Student: The target is a bacterial protein similar to mannose-6-phosphate isomerase/mannose-1-phosphate guanylyl transferase, possibly one domain of it. The binder is an antibody Fv, a heavy and a light variable domain.
Target sequence: MLSATPMNWRLVMKGDAVTENAIGREPKILHRSDWASHDQLWKGDVQGKDIGTEVTVLFYCTDEIGAGPLWHVHPYDEIFIVRNGNALFTIGDKKIEATAGDILLGPANVPHKYHNVGPGSLETTDIHVSESWIQTDLDDPELMAE
Starting design: VH: QVQLLESGAELARPGASVKLSCKASGYTFDDFFIQWVRQRPGQGLEWIGAIRMKTGKTRYSQKFKGKATLTADTSSSTASMQLSSLASEDSAVYYCARGIEVLQYWGQGTSVTVSS VL: DIQMTQSPSSLSASLGGKVTITCKANQDIKTSLAWYQHKPGKGPRLLIYYASRLLSGISSRFSGSGSGRDYSFSISNLEPEDAATYYCLQLYSSRFTFGGGTKLEIK

Computed backbone of the complex, before any changes:
Amino acid sequence: MLSATPMNWRLVMKGDAVTENAIGREPKILHRSDWASHDQLWKGDVQGKDIGTEVTVLFYCTDEIGAGPLWHVHPYDEIFIVRNGNALFTIGDKKIEATAGDILLGPANVPHKYHNVGPGSLETTDIHVSESWIQTDLDDPELMAE
Amino acid sequence: QVQLLESGAELARPGASVKLSCKASGYTFDDFFIQWVRQRPGQGLEWIGAIRMKTGKTRYSQKFKGKATLTADTSSSTASMQLSSLASEDSAVYYCARGIEVLQYWGQGTSVTVSS
Amino acid sequence: DIQMTQSPSSLSASLGGKVTITCKANQDIKTSLAWYQHKPGKGPRLLIYYASRLLSGISSRFSGSGSGRDYSFSISNLEPEDAATYYCLQLYSSRFTFGGGTKLEIK
Repeated sequence: MLSATPMNWRLVMKGDAVTENAIGREPKILHRSDWASHDQLWKGDVQGKDIGTEVTVLFYCTDEIGAGPLWHVHPYDEIFIVRNGNALFTIGDKKIEATAGDILLGPANVPHKYHNVGPGSLETTDIHVSESWIQTDLDDPELMAE
Repeated sequence: QVQLLESGAELARPGASVKLSCKASGYTFDDFFIQWVRQRPGQGLEWIGAIRMKTGKTRYSQKFKGKATLTADTSSSTASMQLSSLASEDSAVYYCARGIEVLQYWGQGTSVTVSS
Repeated sequence: DIQMTQSPSSLSASLGGKVTITCKANQDIKTSLAWYQHKPGKGPRLLIYYASRLLSGISSRFSGSGSGRDYSFSISNLEPEDAATYYCLQLYSSRFTFGGGTKLEIK
């Protein structure tokens, strides 16, 4: 008689959350060549669904003064990390100056944009609180309207 | 490395139309705008309008509505401006520029001469 | 539309000298202003953006200042190559408007 069912090592580790993470999710590494769309540029993305997590990471750069992501909205929160340079963020009706090291919150369903104010280049790392990148581009009444 | 190359000089008769082009190179993978500016002889710079290359959406100076028509060909990164019903007052140098908040990159200018 | 009043319309100055050009907006433009150099046969050249910020690669002999409605642009230690027409451009509205221009002659 198989009187002893093999011990489920998950139970020996105590705590379902720890056991579930140890079994269902392995550590992953992505090298720059795995996410960068252009060699030597801080530009690209990793969607969470492709690495088994619930956040998506975007990498953005420009050396053009006044350039940046245009007016748009997400159905989820976004965290902006200014890696290098200086930017003006417009989040809803607020305009916020930011520099390297700053972190900003773009709340779900609030339209936003940002642009490089120089000197030099702008680089950001933008975290979307979603496994998928979902974006609705909007007409910007400050720039162009039909 | 952004460069704007404008089409060559135009000579036209009153009442005709001309089409000017502006080809962008360098960083054309980003969404960008092409702005149009003119300078009549002995006059200053005047903004004509803008086009968003990705969508073709336009905005015009009130003065140039009905005179200028902006179009974009995203696959070739080329913006065009058609000037219609030309008159002697339309003789000018026409510039394209690239920029959203700041007009940083400029073409060399296209001369348009309208004479009978 | 935002109107920019630029002064003077022309200016003559000596090598090594200094000149100052002004632009006044008909409303607060919150330092959203650029300065351009324009020479015949060439496209305008951006020198200063956001009122006071020097574009990378532009000589520090060029400077800008101002706030609200009142803005100034200066060239120090004038060189022969500074002979040009200079324009301000308000950047506050996407319906861009230029000042009337200042023609600088070096004598």
How does the starting design sit on the target?

Tutor: Both chains touch it, the heavy chain more. I write H: and L: before binder residues and number each chain sequentially. H:Lys54 and H:Lys57 form salt bridges with the target's Asp137 and Asp139, H:Asp30 with its Lys43, and H:Arg98 with its Glu64. Between these, H:Ile100 and H:Phe33 cover greasy residues, and L:Tyr49 and L:Tyr50 hold a strand-and-loop edge around Val117. All of this is computed, not measured: each effect comes from comparing how a structure prediction model scores the interfaces. Whether any design really binds is unknown.

Student: Take H:I100T, in CDR-H3. H:Ile100 rests against the target's Leu70 and Leu143. What does the shorter, more polar threonine do?

Tutor: The replacement is predicted to be neutral, so the baseline stays. H:Thr100 keeps Leu70 but loses Leu143, and H:Phe33 and H:Arg59 let go of Met144. Meanwhile H:Arg52 gains a salt bridge with the target's Asp137. Perhaps the new polar contacts offset the lost greasy ones.

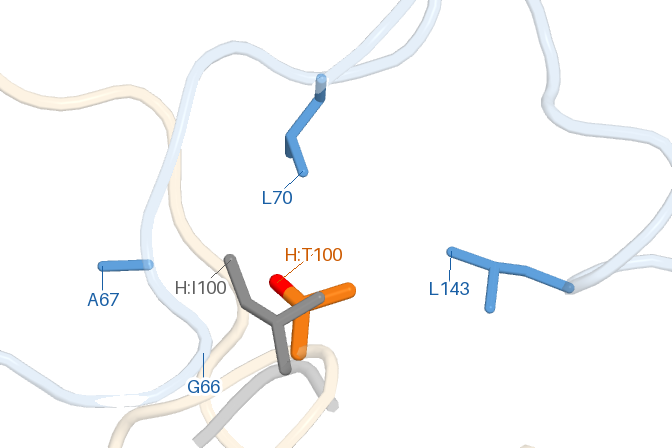
H:I100T, with the old side chain in gray, the new one in orange and the target's Gly66, Ala67, Leu70 and Leu143 in blue. These views use one predicted model apiece and draw its polar contacts as dashes; the text goes by what most predictions agree on, which may be fewer bonds.

Student: Next, L:Y50H in CDR-L2. L:Tyr50 hydrogen-bonds to the target's His115 and lies against Val117. Could histidine stand in?

Tutor: This variant is expected to be a much weaker binder, and the baseline is kept. L:His50 only grazes His115, the whole binder shifts, and L:Arg53 loses its hydrogen bond to the backbone of Val117. Histidine is smaller than tyrosine and has no hydroxyl, which probably leaves this edge poorly held.

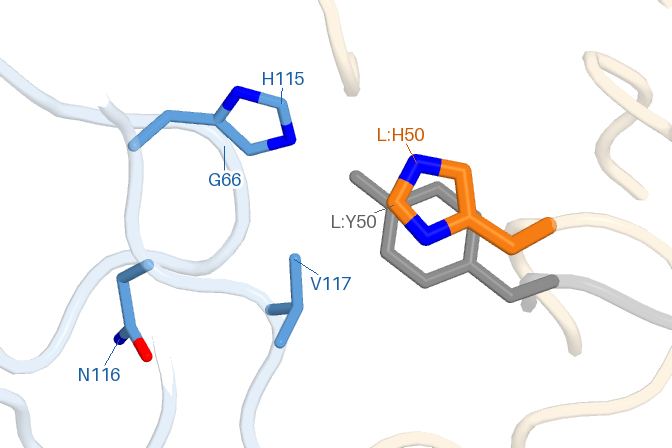
L:Y50H beside the target's Gly66, His115, Asn116 and Val117.

Student: Now a double variant: H:A50V in CDR-H2 with L:Y49S in the light-chain framework. H:Ala50 lightly touches the target's Met144, while L:Tyr49 covers Ile65 and Gly118.

Tutor: Together they are predicted to be damaging, so neither is carried forward. H:Val50 still makes only light contact with Met144. L:Ser49 hydrogen-bonds to the backbone of Val117 but no longer covers Ile65 or Gly118. The lost aromatic surface is a plausible cause, though the pair can't be separated.

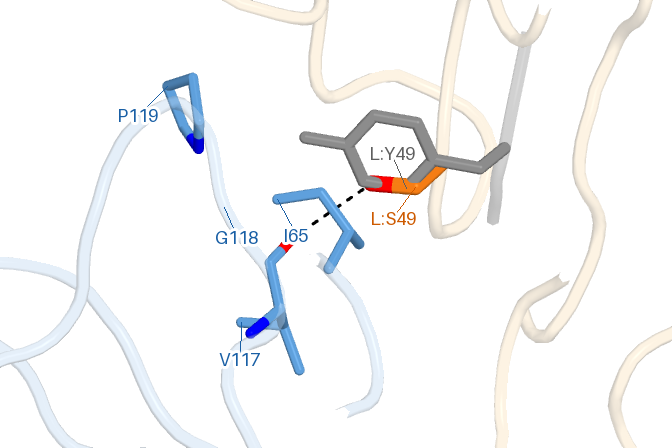
L:Y49S beside the target's Ile65, Val117, Gly118 and Pro119.

Student: What about both light-chain tyrosines at once, L:Y49T and L:Y50H? The old pair covers Ile65, Gly118 and Val117 and hydrogen-bonds to His115, all on the target.

Tutor: The pair is strongly disfavored by the calculation; the baseline stands. The model can't place this variant reliably, so there are no new contacts to interpret. L:Y50H is already predicted to be very damaging alone, which may be enough to explain the result. What L:Y49T adds is unknown.

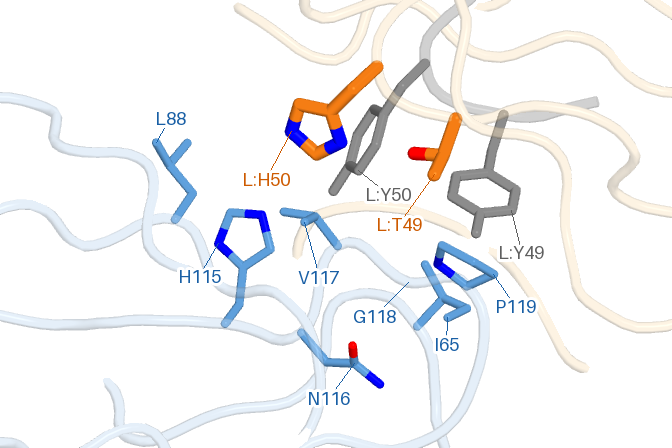
L:Y49T and L:Y50H beside the target's Ile65, Leu88, His115, Asn116, Val117, Gly118 and Pro119.

Student: Back to the heavy chain, with H:R52V in CDR-H2 and H:G99K in CDR-H3. H:Arg52 lies along the target's Leu70, and H:Gly99 just reaches Glu64.

Tutor: That combination is expected to hurt badly, and it is dropped. Again the model finds no dependable placement. Valine removes a positive charge from a region near the target's Asp137, which could matter, but H:Lys99 came in at the same time, so the blame can't be assigned.

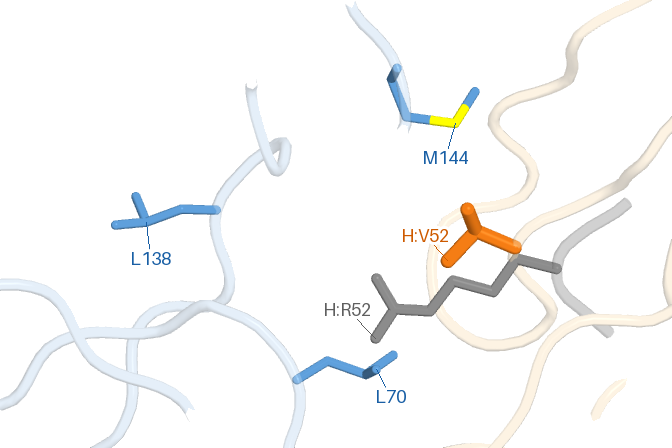
H:R52V beside the target's Leu70, Leu138 and Met144.

Student: Consider H:F29L in CDR-H1 with H:I100H in CDR-H3. H:Phe29 touches the target's His38 and Lys43; H:Ile100 touches Leu70 and Leu143.

Tutor: The two are tolerated, with no real change predicted, and the baseline remains. H:Leu29 turns to the target's Tyr60 and Gly68, while H:His100 keeps both leucines. H:Asp30 loses its salt bridge with Lys43, but H:Glu101 gains one with Lys113. Those charge contacts may roughly cancel.

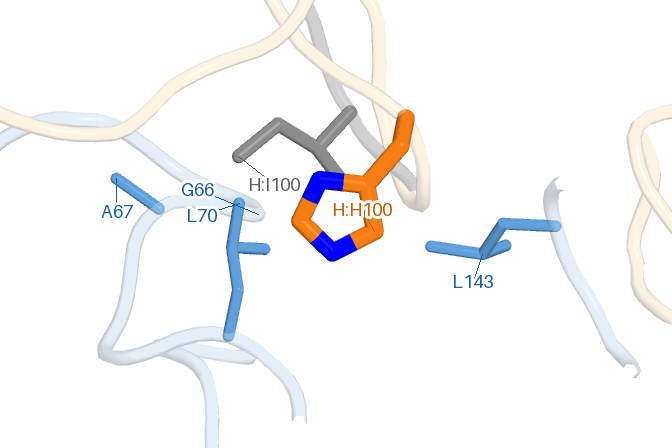
H:I100H beside the target's Gly66, Ala67, Leu70 and Leu143.

Student: Here are two CDR-H1 replacements, H:F29Q and H:F33M. H:Phe29 still sits by the target's His38 and Lys43, and H:Phe33 against Met144.

Tutor: This variant is expected to be a weaker binder, so the baseline is unchanged. H:Gln29 finds no lasting partner on the target, and H:Met33 only skims Leu143 and Met144. H:Arg52 does gain a salt bridge with Asp137, evidently not enough. Losing two aromatic side chains is the likely problem, with their shares unknown.

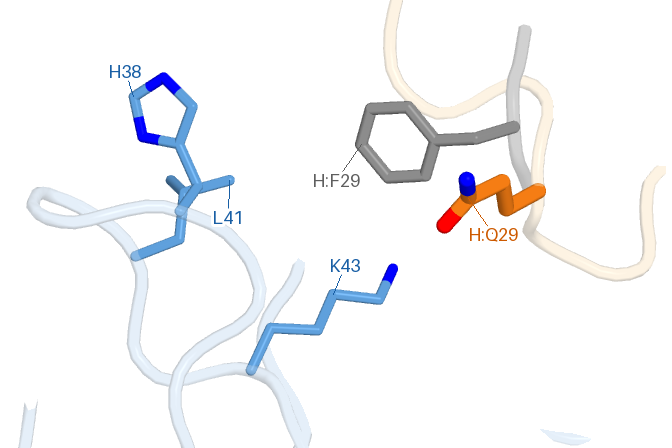
H:F29Q beside the target's His38, Leu41 and Lys43.

Student: The same two positions again, now as H:F29E and H:F33W. The old contacts are as before: His38 and Lys43 for one phenylalanine, Met144 for the other.

Tutor: This pair is predicted to be advantageous, and both replacements enter the baseline. H:Glu29 forms a salt bridge with the target's Lys43 and a hydrogen bond to Tyr60; H:Trp33 covers Leu70 and Leu143. The binder shifts, and H:Asp30 gives up its own salt bridge with Lys43. A negative charge facing a lysine and a larger aromatic facing leucines both make sense, but the gain belongs to the pair.

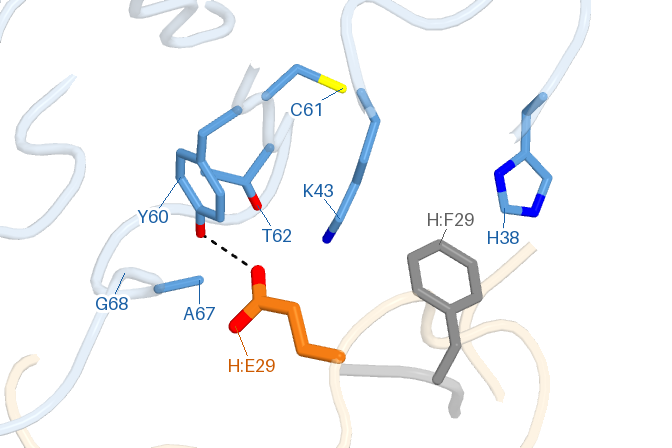
H:F29E beside the target's His38, Lys43, Tyr60, Cys61, Thr62, Ala67 and Gly68.

Student: On that new baseline, try H:F32S in CDR-H1 with L:Y49F. H:Phe32 just meets the target's Leu70. L:Tyr49 now covers Ile65 and Val117 and hydrogen-bonds to the backbone of Val117.

Tutor: They are predicted to be severely damaging together, and the baseline holds. H:Ser32 still just meets Leu70. L:Phe49 keeps its greasy contacts but, without a hydroxyl, loses the hydrogen bond. The binder also shifts, costing H:Trp33 its contact with Leu143 and H:Arg52 its contact with Leu70. Which replacement starts this is unclear.

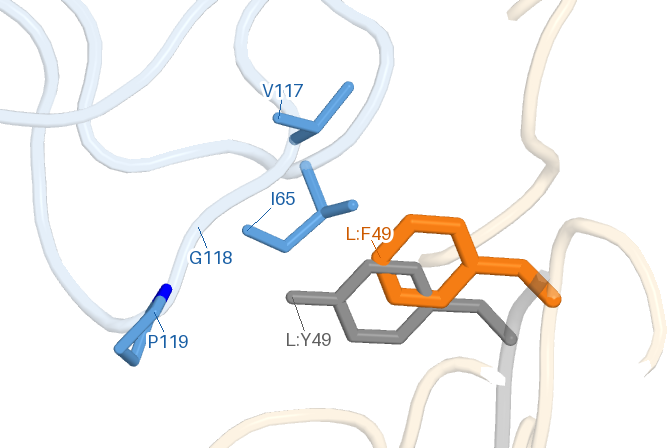
L:Y49F beside the target's Ile65, Val117, Gly118 and Pro119.

Student: A single replacement now: H:E101Y in CDR-H3. H:Glu101 has a salt bridge with the target's Lys113 and touches His115. Isn't the charge worth keeping?

Tutor: Apparently not: H:E101Y is favored by the calculation and joins the baseline. H:Tyr101 replaces the salt bridge with a hydrogen bond to Lys113 and still lies against His115. An aromatic ring may simply suit the histidine better than a carboxylate does. As the only change, it can be credited with the gain.

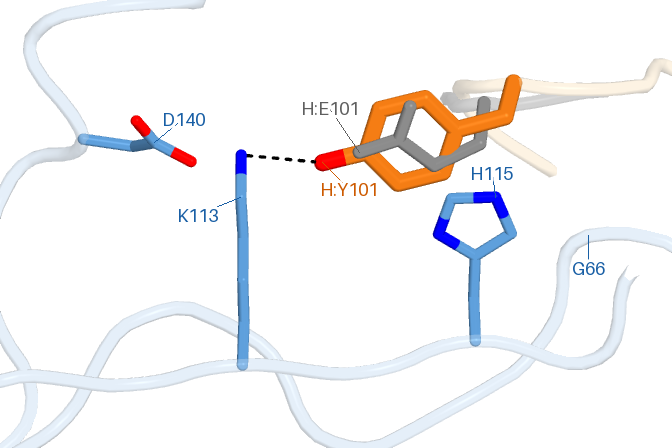
H:E101Y beside the target's Gly66, Lys113, His115 and Asp140.

Student: Then H:D31Y in CDR-H1 together with H:Y101T. H:Asp31 touches the target's Leu70 but sits near Asp137, also negative. H:Tyr101 has the contacts you just described.

Tutor: The combination is expected to reduce affinity sharply, so the baseline keeps both old residues. H:Tyr31 actually gains surface, reaching Tyr60, Gly68, Pro69 and Leu70. H:Thr101, however, only skims Gly66 and His115 and loses the hydrogen bond to Lys113. The small threonine is a reasonable suspect, but H:D31Y isn't cleared.

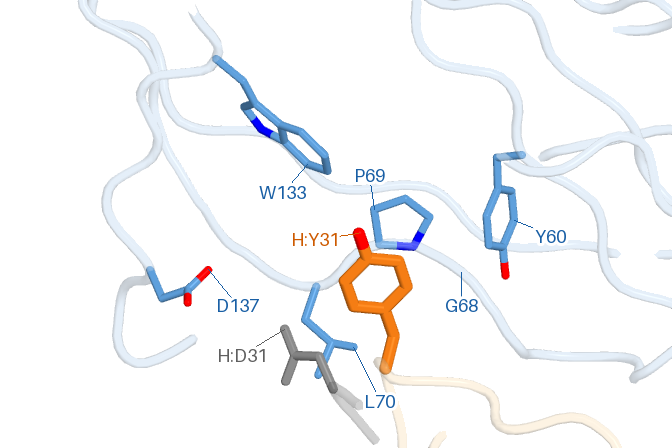
H:D31Y beside the target's Tyr60, Gly68, Pro69, Leu70, Trp133 and Asp137.

Student: What does H:F32Y do? H:Phe32 has only that slight contact with the target's Leu70.

Tutor: Nothing much is expected to change, and the baseline keeps phenylalanine. H:Tyr32 makes the same slight contact, while H:Arg59 picks up a salt bridge with the target's Glu146. The two side chains are alike in size and aromaticity, which fits a neutral result.

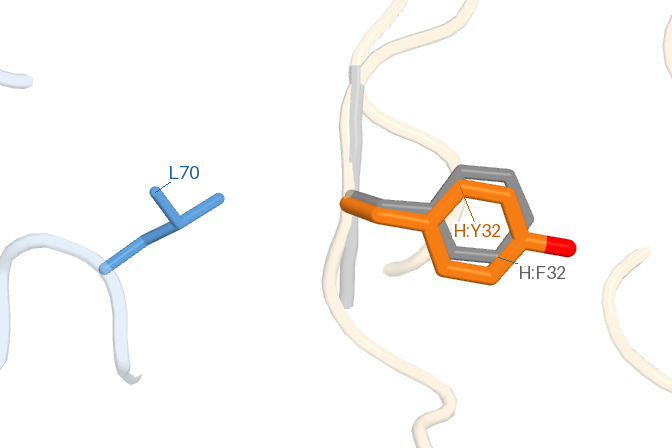
H:F32Y beside the target's Leu70.

Student: Now H:Y27D in CDR-H1 with H:T58E in CDR-H2. Neither H:Tyr27 nor H:Thr58 has a lasting contact with the target.

Tutor: The pair is expected to enhance affinity, and both replacements are carried forward. The contacts don't explain why. H:Glu58 still touches nothing lasting, and H:Asp27 comes near the target's Asp63, where two negative charges should repel if anything. The result belongs to the pair, its cause unknown.

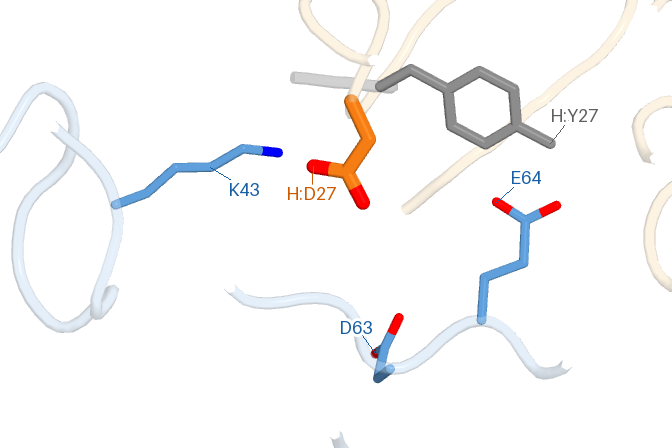
H:Y27D beside the target's Lys43, Asp63 and Glu64.

Student: Next is H:E29D, one carbon shorter. In the current baseline H:Glu29 has only light contact with the target's Ser37, His38 and Lys43.

Tutor: It is predicted to be neutral, so glutamate stays. H:Asp29 forms a salt bridge with Lys43 and a hydrogen bond to Tyr60, yet no benefit follows. Both residues carry the same negative charge, which may be why they score alike.

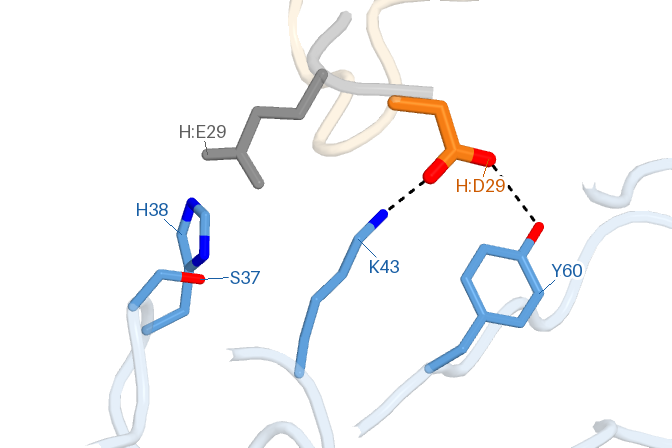
H:E29D beside the target's Ser37, His38, Lys43 and Tyr60.

Student: And H:F32Y again, this time with H:G99N in CDR-H3? H:Phe32 lightly meets the target's Leu70, and H:Gly99 lightly meets Glu64.

Tutor: No meaningful difference is predicted, and the baseline is retained. H:Tyr32 behaves as before. H:Asn99 adds slight contacts with Gly66 and Ala67, while L:Ser94 loses its contact with Leu143. Such weak contacts at both positions would fit a small effect.

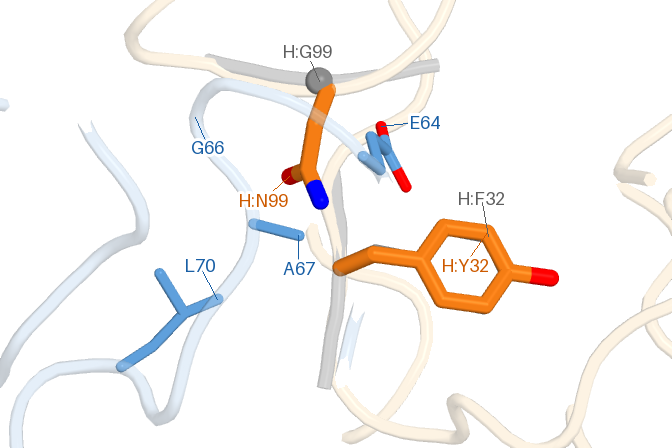
H:F32Y and H:G99N beside the target's Glu64, Gly66, Ala67 and Leu70.

Student: Which design comes out on top overall?

Tutor: The one carrying H:Y27D, H:F29E, H:F33W, H:T58E and H:E101Y. It is predicted to be a far stronger binder than the start, with a confidently modelled interface.
Final design: VH: QVQLLESGAELARPGASVKLSCKASGDTEDDFWIQWVRQRPGQGLEWIGAIRMKTGKERYSQKFKGKATLTADTSSSTASMQLSSLASEDSAVYYCARGIYVLQYWGQGTSVTVSS VL: DIQMTQSPSSLSASLGGKVTITCKANQDIKTSLAWYQHKPGKGPRLLIYYASRLLSGISSRFSGSGSGRDYSFSISNLEPEDAATYYCLQLYSSRFTFGGGTKLEIK

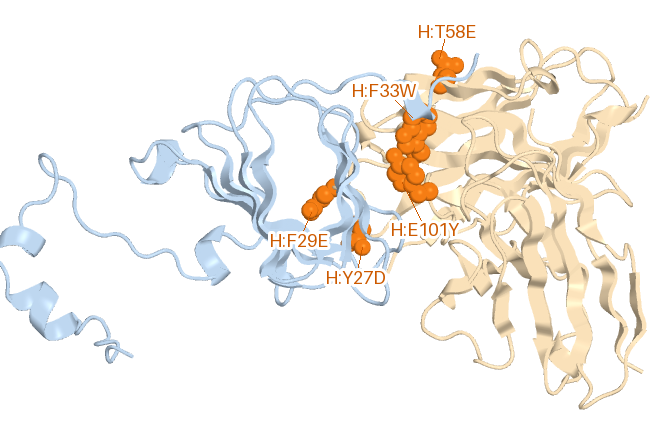
The whole final complex, target in pale blue and binder in pale orange, with the side chains that differ from the start as orange spheres.

Student: So what does this target want from a binder?

Tutor: The predictions favor positive side chains facing its acidic residues: H:Arg52 and H:Lys54 at Asp137, H:Lys57 at Asp139, H:Arg98 at Glu64. Only H:Arg52 was replaced, in a failed pair, so the others rest on their contacts alone. Near Lys43, a negative side chain in CDR-H1 fits: glutamate and aspartate score alike at H:29, and H:Asp30 holds that lysine in the final model.

The leucines, Leu70 and Leu143, seem to favor a broad aromatic at H:33, where tryptophan arrived in a winning pair and methionine in a losing one. H:100 is more forgiving: threonine alone, and histidine alongside H:F29L, are both neutral. At H:101, tyrosine beats glutamate beside Lys113 and His115, and threonine there is a risk.

On the light chain, the advice is to keep both tyrosines. L:Y50H is strongly disfavored even alone, although L:Tyr50 is not among the final model's main contacts. Every replacement of L:Tyr49 comes out worse, but always in company; it appears to need both its ring and its hydroxyl. Finally, H:Y27D with H:T58E is worth keeping as a pair, without drawing a rule from it.